# Editing a minibinder against an Agromyces immunity protein

A loop tryptophan is the landmark of this site on the target, an immunity protein 35 domain-containing protein from Agromyces. The site also includes aromatic and aliphatic strand residues and a helical stretch that mixes hydrophobic side chains with aspartates. The binder is an 83-residue minibinder.

Target sequence: MLTLDEARAAFDRYAAREPLLIEGTLYVHRWYEDDSDYLPVWGAREFYVDDDHSYARWDQRVVFIDKRTGEVRLEFMPDHLDKIDAMTPVDERR

Starting binder sequence: MRLKKGRVYRVVLIQVDGKLTEELAVEDVRIDEDGNRYYVVRIFGKENEIYLFELKSGTRLIEIVMENGISYFPKVLSIEVIQ

The predicted pose of the binder on its target:
Amino acid sequence: MLTLDEARAAFDRYAAREPLLIEGTLYVHRWYEDDSDYLPVWGAREFYVDDDHSYARWDQRVVFIDKRTGEVRLEFMPDHLDKIDAMTPVDERR
Amino acid sequence: MRLKKGRVYRVVLIQVDGKLTEELAVEDVRIDEDGNRYYVVRIFGKENEIYLFELKSGTRLIEIVMENGISYFPKVLSIEVIQ
């Protein structure tokens, strides 16, 4: 099973290959998980830290990172609302 | 167009699977720390915490906050007063 640090590395590699549609500075606000996947909540630092709503991400894309394999799957959030709503925050103090 | 507290609007939202028409009630008008106006809204049939923003581009976004704190942001295609 991937650790949170391994999932961060997987996301960083994914983000280096794929143009993420954000205005501003790429920032991962929080990590969520369920039994199968990690979910990074990412967007602009200007939105999450500075409370500037003009930097809100609107493309509705998410990635799930498989805990067994590290596979990063690009998905459309409204297709997965029940799964996402059931996910819980990861303790990131480690 | 400015929205007003206590008014009800018909909104058309853009999602990947097409357009969705909703009825939106404005519950509050707020000013953020930078002086920008935004709205606390309710959408009929949803119990979510919901906000409406107008971006500098003129695009309007709705933020729908899920119970676990994750948000998603459908775009507003059009908005018309009903009441």
């Amino acid at each position: 099973m991937l650790t949170l640090d391994e999932a961060r590395a997987a996301f960083d590699r994914y983000a280096a290959r794929e143009p993420l549609l954000i205005e501003g500075t790429l920032y991962v606000h929080r990590w969520y998980e369920d039994d199968s996947d990690y979910l990074p909540v990412w967007g602009a630092r200007e939105f999450y830290v500075d409370d500037d709503h003009s930097y809100a991400r609107w493309d509705q894309r998410v990635v799930f990172i498989d805990k067994r394999t590290g596979e990063v799957r690009l998905e459309f959030m409204p297709d997965h609302l029940d799964k996402i709503d059931a996910m819980t925050p990861v303790d990131e103090r480690r | 167009m400015r929205l007003k507290k206590g008014r009800v609007y018909r909104v058309v939202l853009i999602q990947v699977d097409g357009k969705l028409t909703e009825e939106l009630a404005v519950e509050d008008v707020r000013i953020d720390e930078d002086g920008n106006r935004y709205y606390v809204v309710r959408i009929f049939g949803k119990e979510n915490e919901i906000y409406l923003f107008e971006l500098k581009s003129g695009t309007r976004l709705i933020e729908i906050v899920m119970e676990n704190g994750i948000s998603y942001f459908p775009k507003v295609l059009s908005i018309e007063v009903i009441q």

Structures and outcomes here both come from computed predictions of the interface, not from measurements. Each variant is made from and compared with the parent, the best design so far, and its edits are discarded unless it becomes the new parent.

At the start, binder residues 66 to 75 supply most of the interface, reaching from target Tyr32 and Asp85 to the tryptophan, Trp58.

## I70K, F73Q and P74Y

With I70K, F73Q and P74Y, predicted affinity decreases sharply. In the parent, binder Ile70 rests on target Tyr32, Val41 and Ile84, while binder Phe73 meets target Phe47, Arg57 and Trp58. Binder Pro74 only grazes the target. The variant cannot be placed reliably, plausibly because charged and polar groups replace two hydrophobic contact residues.

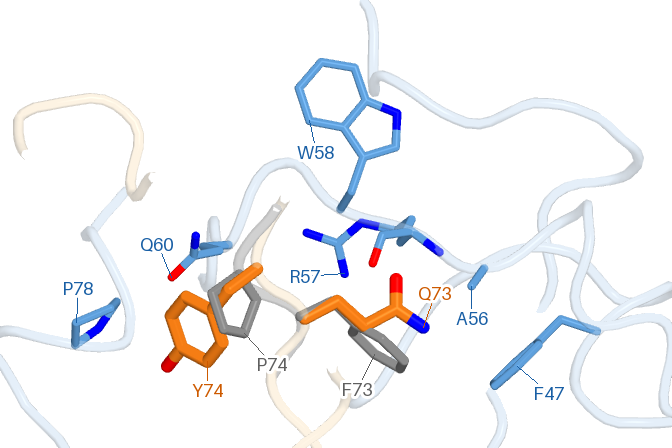
F73Q and P74Y overlaid on the parent's pose, with old side chains gray, new ones orange and target residues, including Phe47, Trp58 and Gln60, blue. In every panel, a dashed line is a polar contact in that particular model; only those that persist from model to model count as bonds in the text.

## N48F and F53N

With N48F and F53N, both in binder strand 4, predicted affinity increases sharply. Binder Phe48 reaches target Leu81, where asparagine had no steady partner, while binder Asn53 gives up the contact with target His53. The pose shifts: binder Ile14, Gln15 and Val16 now meet target Trp58, Phe76 and Leu21, respectively, and binder Leu61 leaves the tryptophan. Covering Leu81 with a nonpolar ring may explain the gain, though neither edit is tested alone. This variant becomes the parent.

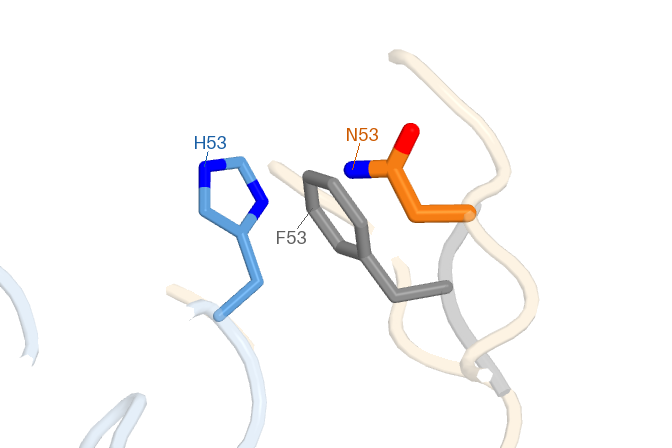
F53N beside target His53.

## I14N and I70M

The pair I14N and I70M is computed to be strongly unfavorable. Binder Asn14 still touches target Trp58 but offers its ring a more polar surface. Binder Met70 keeps target Tyr32 and Val41, adding Leu39, Ile84 and a backbone hydrogen bond to Tyr32. However, binder Leu20 and Tyr72 lose target Phe76 and Val62, respectively, so the added contacts may come at a cost in overall fit.

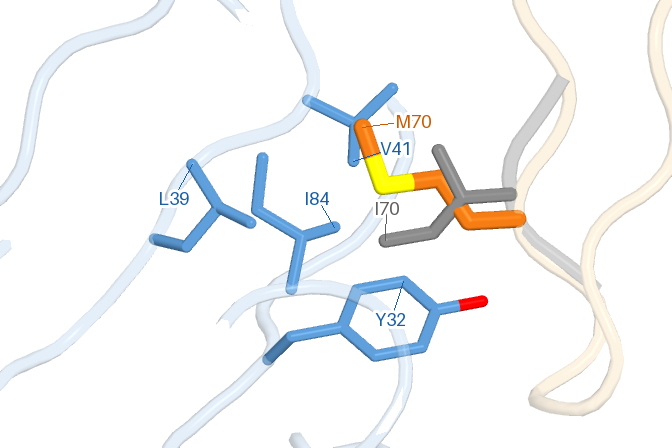
I70M among target Tyr32, Leu39, Val41 and Ile84.

## Q15N, K46R and E67P

Predicted affinity decreases greatly with Q15N, K46R and E67P. Binder Asn15 stays on target Phe76, and binder Arg46 preserves the lysine's salt bridges to target Asp82 and Asp85. Binder Pro67 touches Asp85 but loses the backbone hydrogen bond to it. Proline lacks an amide hydrogen and restricts loop geometry, which may contribute to the decrease.

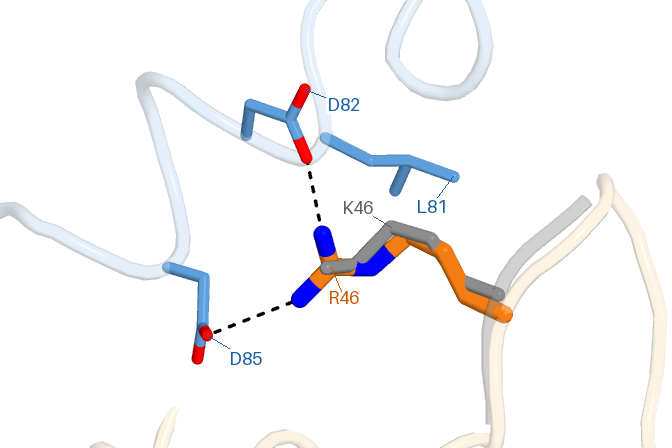
K46R with target Leu81, Asp82 and Asp85.

## F48M and F73A

F48M and F73A together are computed to be highly unfavorable. Binder Met48 only brushes target Leu81, and binder Ala73 loses the phenylalanine's contacts with target Phe47 and Ala56. Both edits remove a broad aromatic face, so reduced hydrophobic burial is a likely cause, although the share of each is unknown.

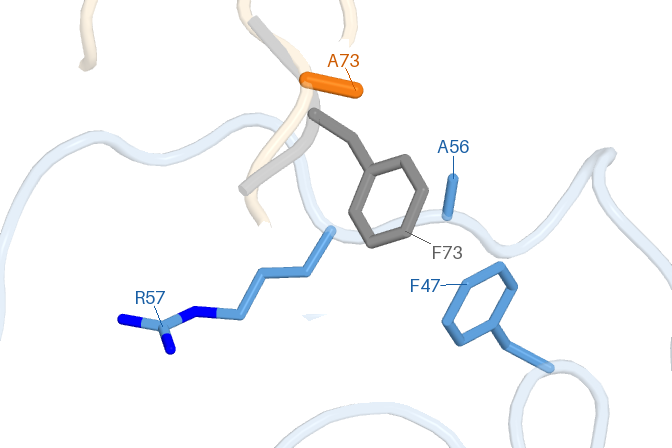
F73A near target Phe47, Ala56 and Arg57.

## N68F and F73W

Combining N68F with F73W decreases predicted affinity steeply. In the parent, binder Asn68 lies against target Tyr32, makes a backbone hydrogen bond to it, and also bonds to the backbone of target Ile84 and Met87. A phenyl ring cannot replace those side-chain bonds, and tryptophan may be too bulky at binder position 73. No dependable pose emerges to check either idea.

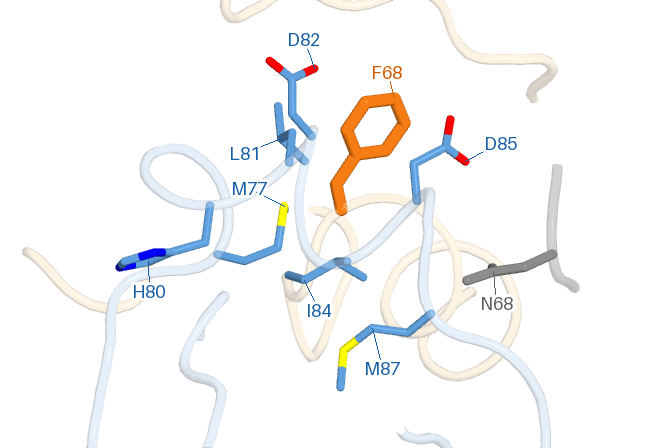
N68F overlaid on the parent's pose, near target Ile84, Asp85 and Met87.

## D17W, K46I and F73Y

The variant carrying D17W, K46I and F73Y is computed to be strongly unfavorable. Binder Trp17 gains contacts with target Arg61 and Phe76, and binder Tyr73 keeps those of the phenylalanine. Binder Ile46 still touches target Leu81 but cannot form salt bridges with Asp82 and Asp85. Losing that charge pairing may outweigh the new aromatic contacts.

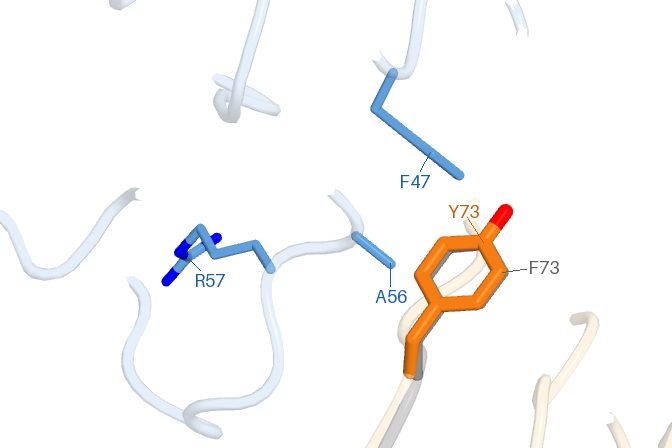
F73Y beside target Phe47, Ala56 and Arg57.

## I70L and F73Y

Predicted affinity decreases with I70L and F73Y. Binder Leu70 still meets target Tyr32 and Val41, and binder Tyr73 still meets target Phe47 and Ala56, so the contacts do not explain the result. Altered branching or the added hydroxyl may fit less well. The milder loss suggests that F73Y does not account for all of the preceding variant's decrease.

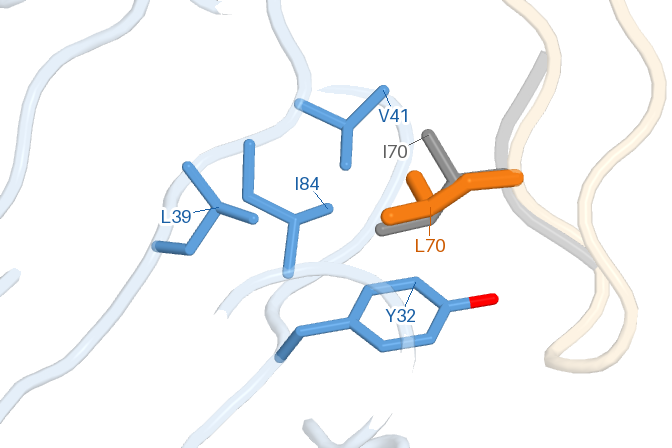
I70L with target Tyr32, Leu39, Val41 and Ile84.

## Q15Y and F73V

A large decrease in predicted affinity follows Q15Y and F73V. In the parent, binder Gln15 lies against target Phe76, and binder Phe73 against target Phe47 and Ala56. The variant's placement is uncertain, but valine, like alanine before it, may be too short to span that second patch.

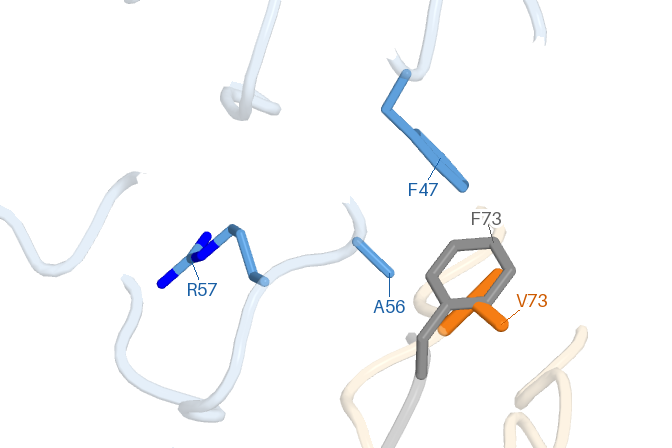
F73V with target Phe47, Ala56 and Arg57.

## Q15Y, V16R and D17E

Q15Y, V16R and D17E leave predicted affinity essentially unchanged, and the parent stays. Binder Tyr15 touches target Gln60 as well as Phe76, and binder Glu17 gains a salt bridge to target Arg61. Binder Arg16 keeps target Leu21 but loses Asp59. Gains and losses may cancel. Tolerance of Tyr15 here points toward F73V as the main liability in the preceding variant.

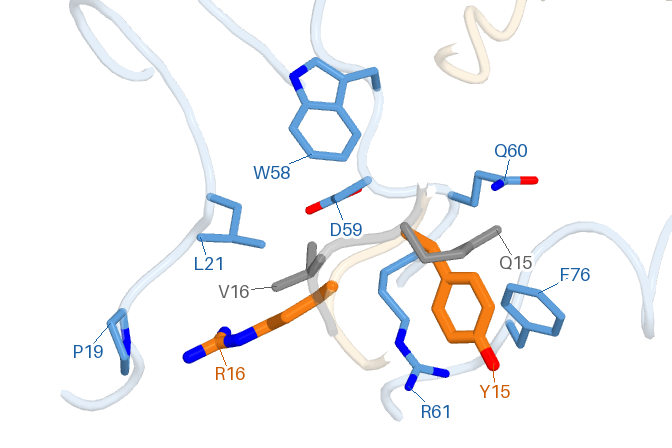
V16R and Q15Y near target Leu21, Asp59, Gln60, Arg61 and Phe76.

## R2I, Q15K and N36R

Predicted affinity increases with R2I, Q15K and N36R. Binder positions 2 and 36 have no steady target contact before or after. In strand 1, binder Lys15 stays against target Phe76, and the neighboring Ile14 gains a backbone hydrogen bond to target Gln60. That bond also appears in the unfavorable variant containing E67P, so the contacts explain the gain only partly. All three edits pass into the new parent.

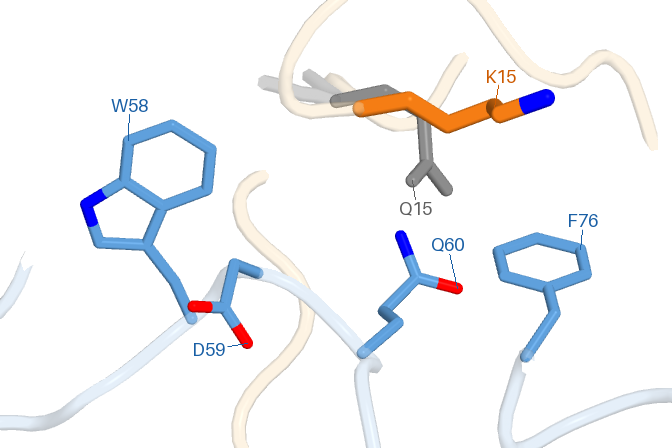
Q15K with target Trp58, Asp59, Gln60 and Phe76.

## K46I and Y72M

K46I with Y72M is computed to be very unfavorable, and no reliable bound arrangement is found. Isoleucine again removes the binder charge that pairs with target Asp82 and Asp85. Methionine replaces binder Tyr72, whose ring sits among target Val62, Met77 and Ile84 in the parent. Either loss could destabilize the interface.

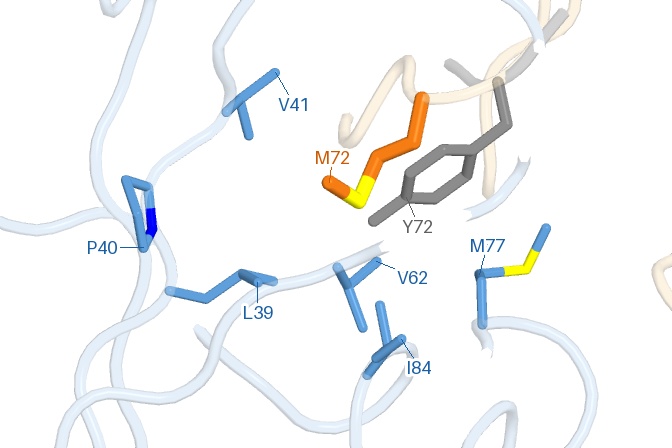
Y72M among target residues including Val62, Met77 and Ile84.

## N68V and P74T

N68V and P74T decrease predicted affinity markedly and leave the pose unresolved. Valine lacks the amide with which binder Asn68 bonds to the target backbone, while threonine may loosen the loop where binder Pro74 touches target Gln60. Both nonpolar replacements of Asn68 accompany large losses, consistent with a need for its hydrogen bonds, though neither is isolated.

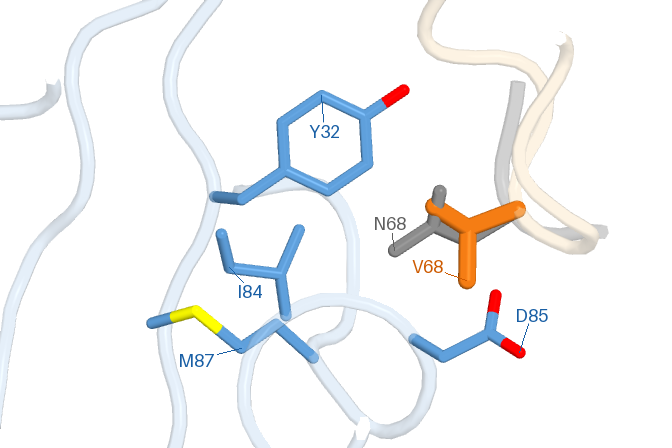
N68V beside target Tyr32, Ile84, Asp85 and Met87.

## L55N, F73Y and P74S

The combination of L55N, F73Y and P74S is computed to be unfavorable. Binder Asn55 loses the leucine's contact with target His53, and binder Tyr73 keeps target Phe47 but trades Ala56 for Trp58. Binder Ser74 forms a hydrogen bond to target Gln60 as binder Ile14 loses its own. The new bond apparently does not offset the losses.

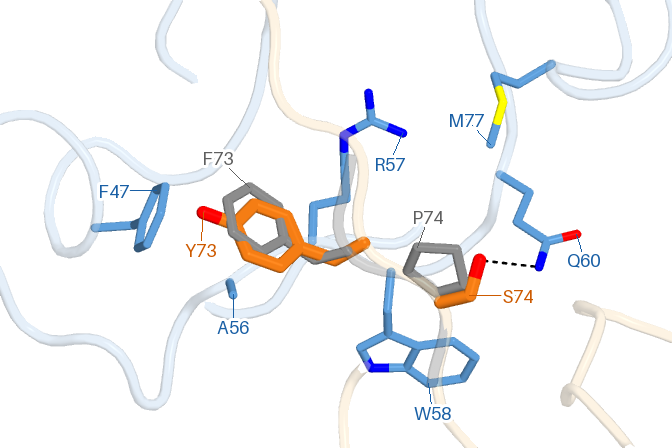
F73Y and P74S near target Phe47, Ala56, Trp58 and Gln60.

## M66R and I70M

Predicted affinity decreases steeply for M66R and I70M, and the variant has no trustworthy pose. In the parent, binder Met66 in strand 5 lies across target Ile84 and Asp85. Arginine could in principle pair with the aspartate, but its charge may be poorly accommodated beside the isoleucine. Methionine at binder position 70 also swaps a compact, branched side chain for a flexible one.

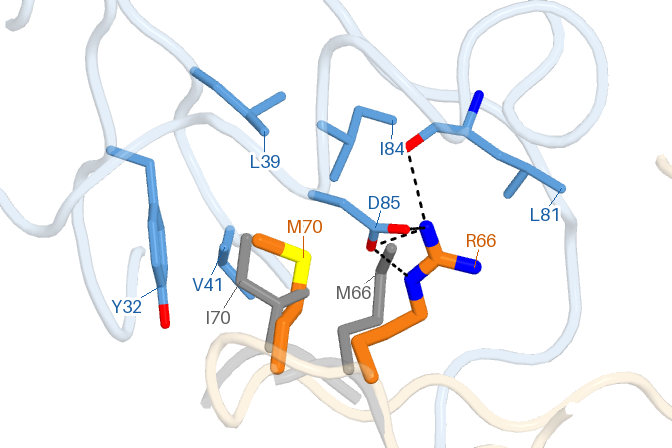
I70M and M66R with target Tyr32, Val41, Ile84 and Asp85.

## K15Y, V16H and Y72W

Together, K15Y, V16H and Y72W decrease predicted affinity. Binder Tyr15 adds a contact with target Gln60 and binder His16 a hydrogen bond to target Asp59, but binder Ile14 loses its backbone bond to Gln60. Binder Trp72 keeps target Met77 while leaving Val62 and Ile84 for Gln60, Pro78 and Leu81. The larger ring may not fit where tyrosine sits.

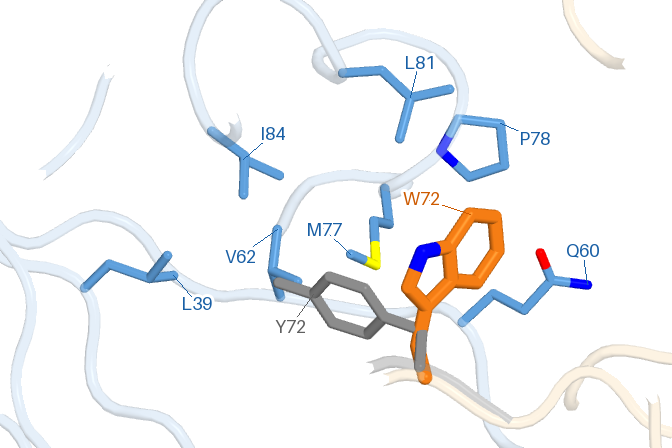
Y72W amid target Gln60, Val62, Met77, Pro78, Leu81 and Ile84.

## L55N and K75Y

The L55N and K75Y variant is computed to be strongly unfavorable and cannot be positioned with confidence. In the parent, binder Leu55 touches target His53 and binder Lys75 lies against target Trp58. Lysine's long, positively charged side chain can suit an indole ring. L55N appears earlier with a milder decrease, which suggests that K75Y adds a cost.

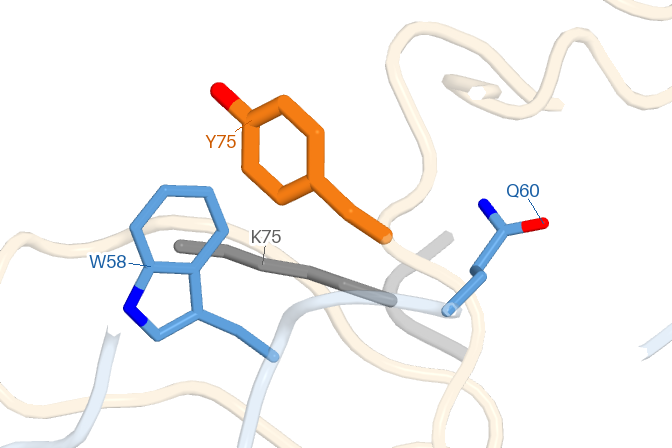
K75Y beside target Trp58 and Gln60.

## F44D and M66F

F44D and M66F bring a large decrease in predicted affinity. Binder Phe44 covers target Pro78 and Leu81 from a loop, whereas aspartate makes no steady contact and may be repelled by the acidic helix. Binder Phe66 retains target Ile84 and Asp85 and adds Leu81. Elsewhere, binder Ile14 and Leu20 lose target Trp58 and Phe76, respectively, suggesting a wider disturbance.

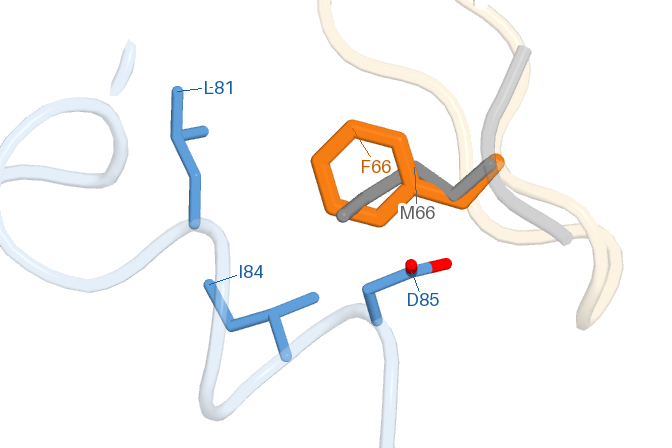
M66F with target Leu81, Ile84 and Asp85.

## R7E and Y72A

Pairing R7E with Y72A is computed to be highly unfavorable and gives no convincing pose. Binder Arg7 has no steady target contact in the parent, so the likelier cause is removal of the binder's Tyr72 ring from target Val62, Met77 and Ile84. An effect of the charge reversal cannot be excluded.

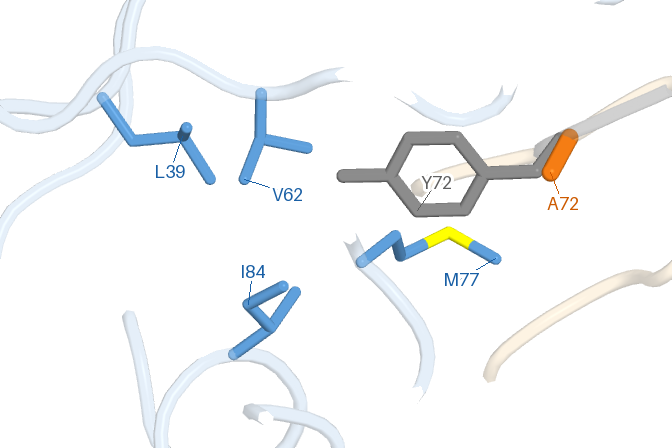
Y72A with target Leu39, Val62, Met77 and Ile84.

## The resulting design and the target's preferences

The best design overall is the R2I, Q15K and N36R variant, which inherits N48F and F53N. Its predicted affinity is far higher than that of the starting binder, and its interface is modelled with confidence.

Final binder sequence: MILKKGRVYRVVLIKVDGKLTEELAVEDVRIDEDGRRYYVVRIFGKEFEIYLNELKSGTRLIEIVMENGISYFPKVLSIEVIQ

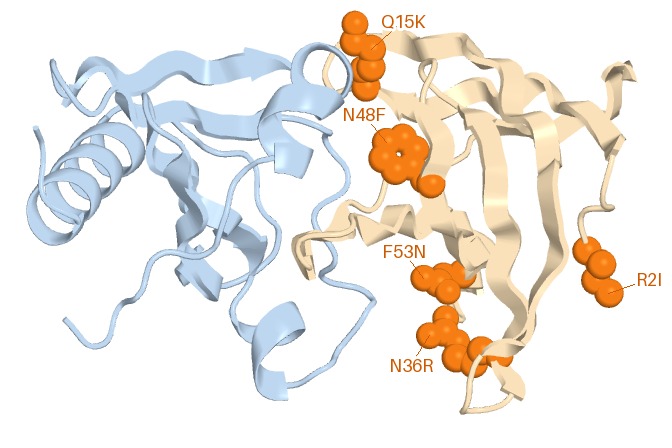
The whole final complex, with the target pale blue, the binder pale orange and side chains that differ from the start as orange spheres.

Because every variant combines edits, preferences at single positions remain inferences. The predictions favor a binder core of Asn68 for hydrogen bonds to the target backbone, Ile70 against target Tyr32 and Val41, Tyr72 against target Val62, Met77 and Ile84, and Phe73 against target Phe47 and Ala56. Along the target helix, they favor aromatic rings at binder positions 44 and 48 over Leu81, methionine at 66, and lysine at 46 facing target Asp82 and Asp85. Binder Ile14 and Lys75 both cover target Trp58, and binder Leu55 meets target His53, while binder positions 15 to 17 appear more tolerant of change.

The predictions disfavor shrinking the hydrophobic core residues or making them polar, replacing binder Asn68 with a nonpolar residue, and removing the charge at binder position 46. Larger rings and even conservative swaps in the core accompany decreases in predicted affinity, so preserving its close fit appears to matter more than adding contacts.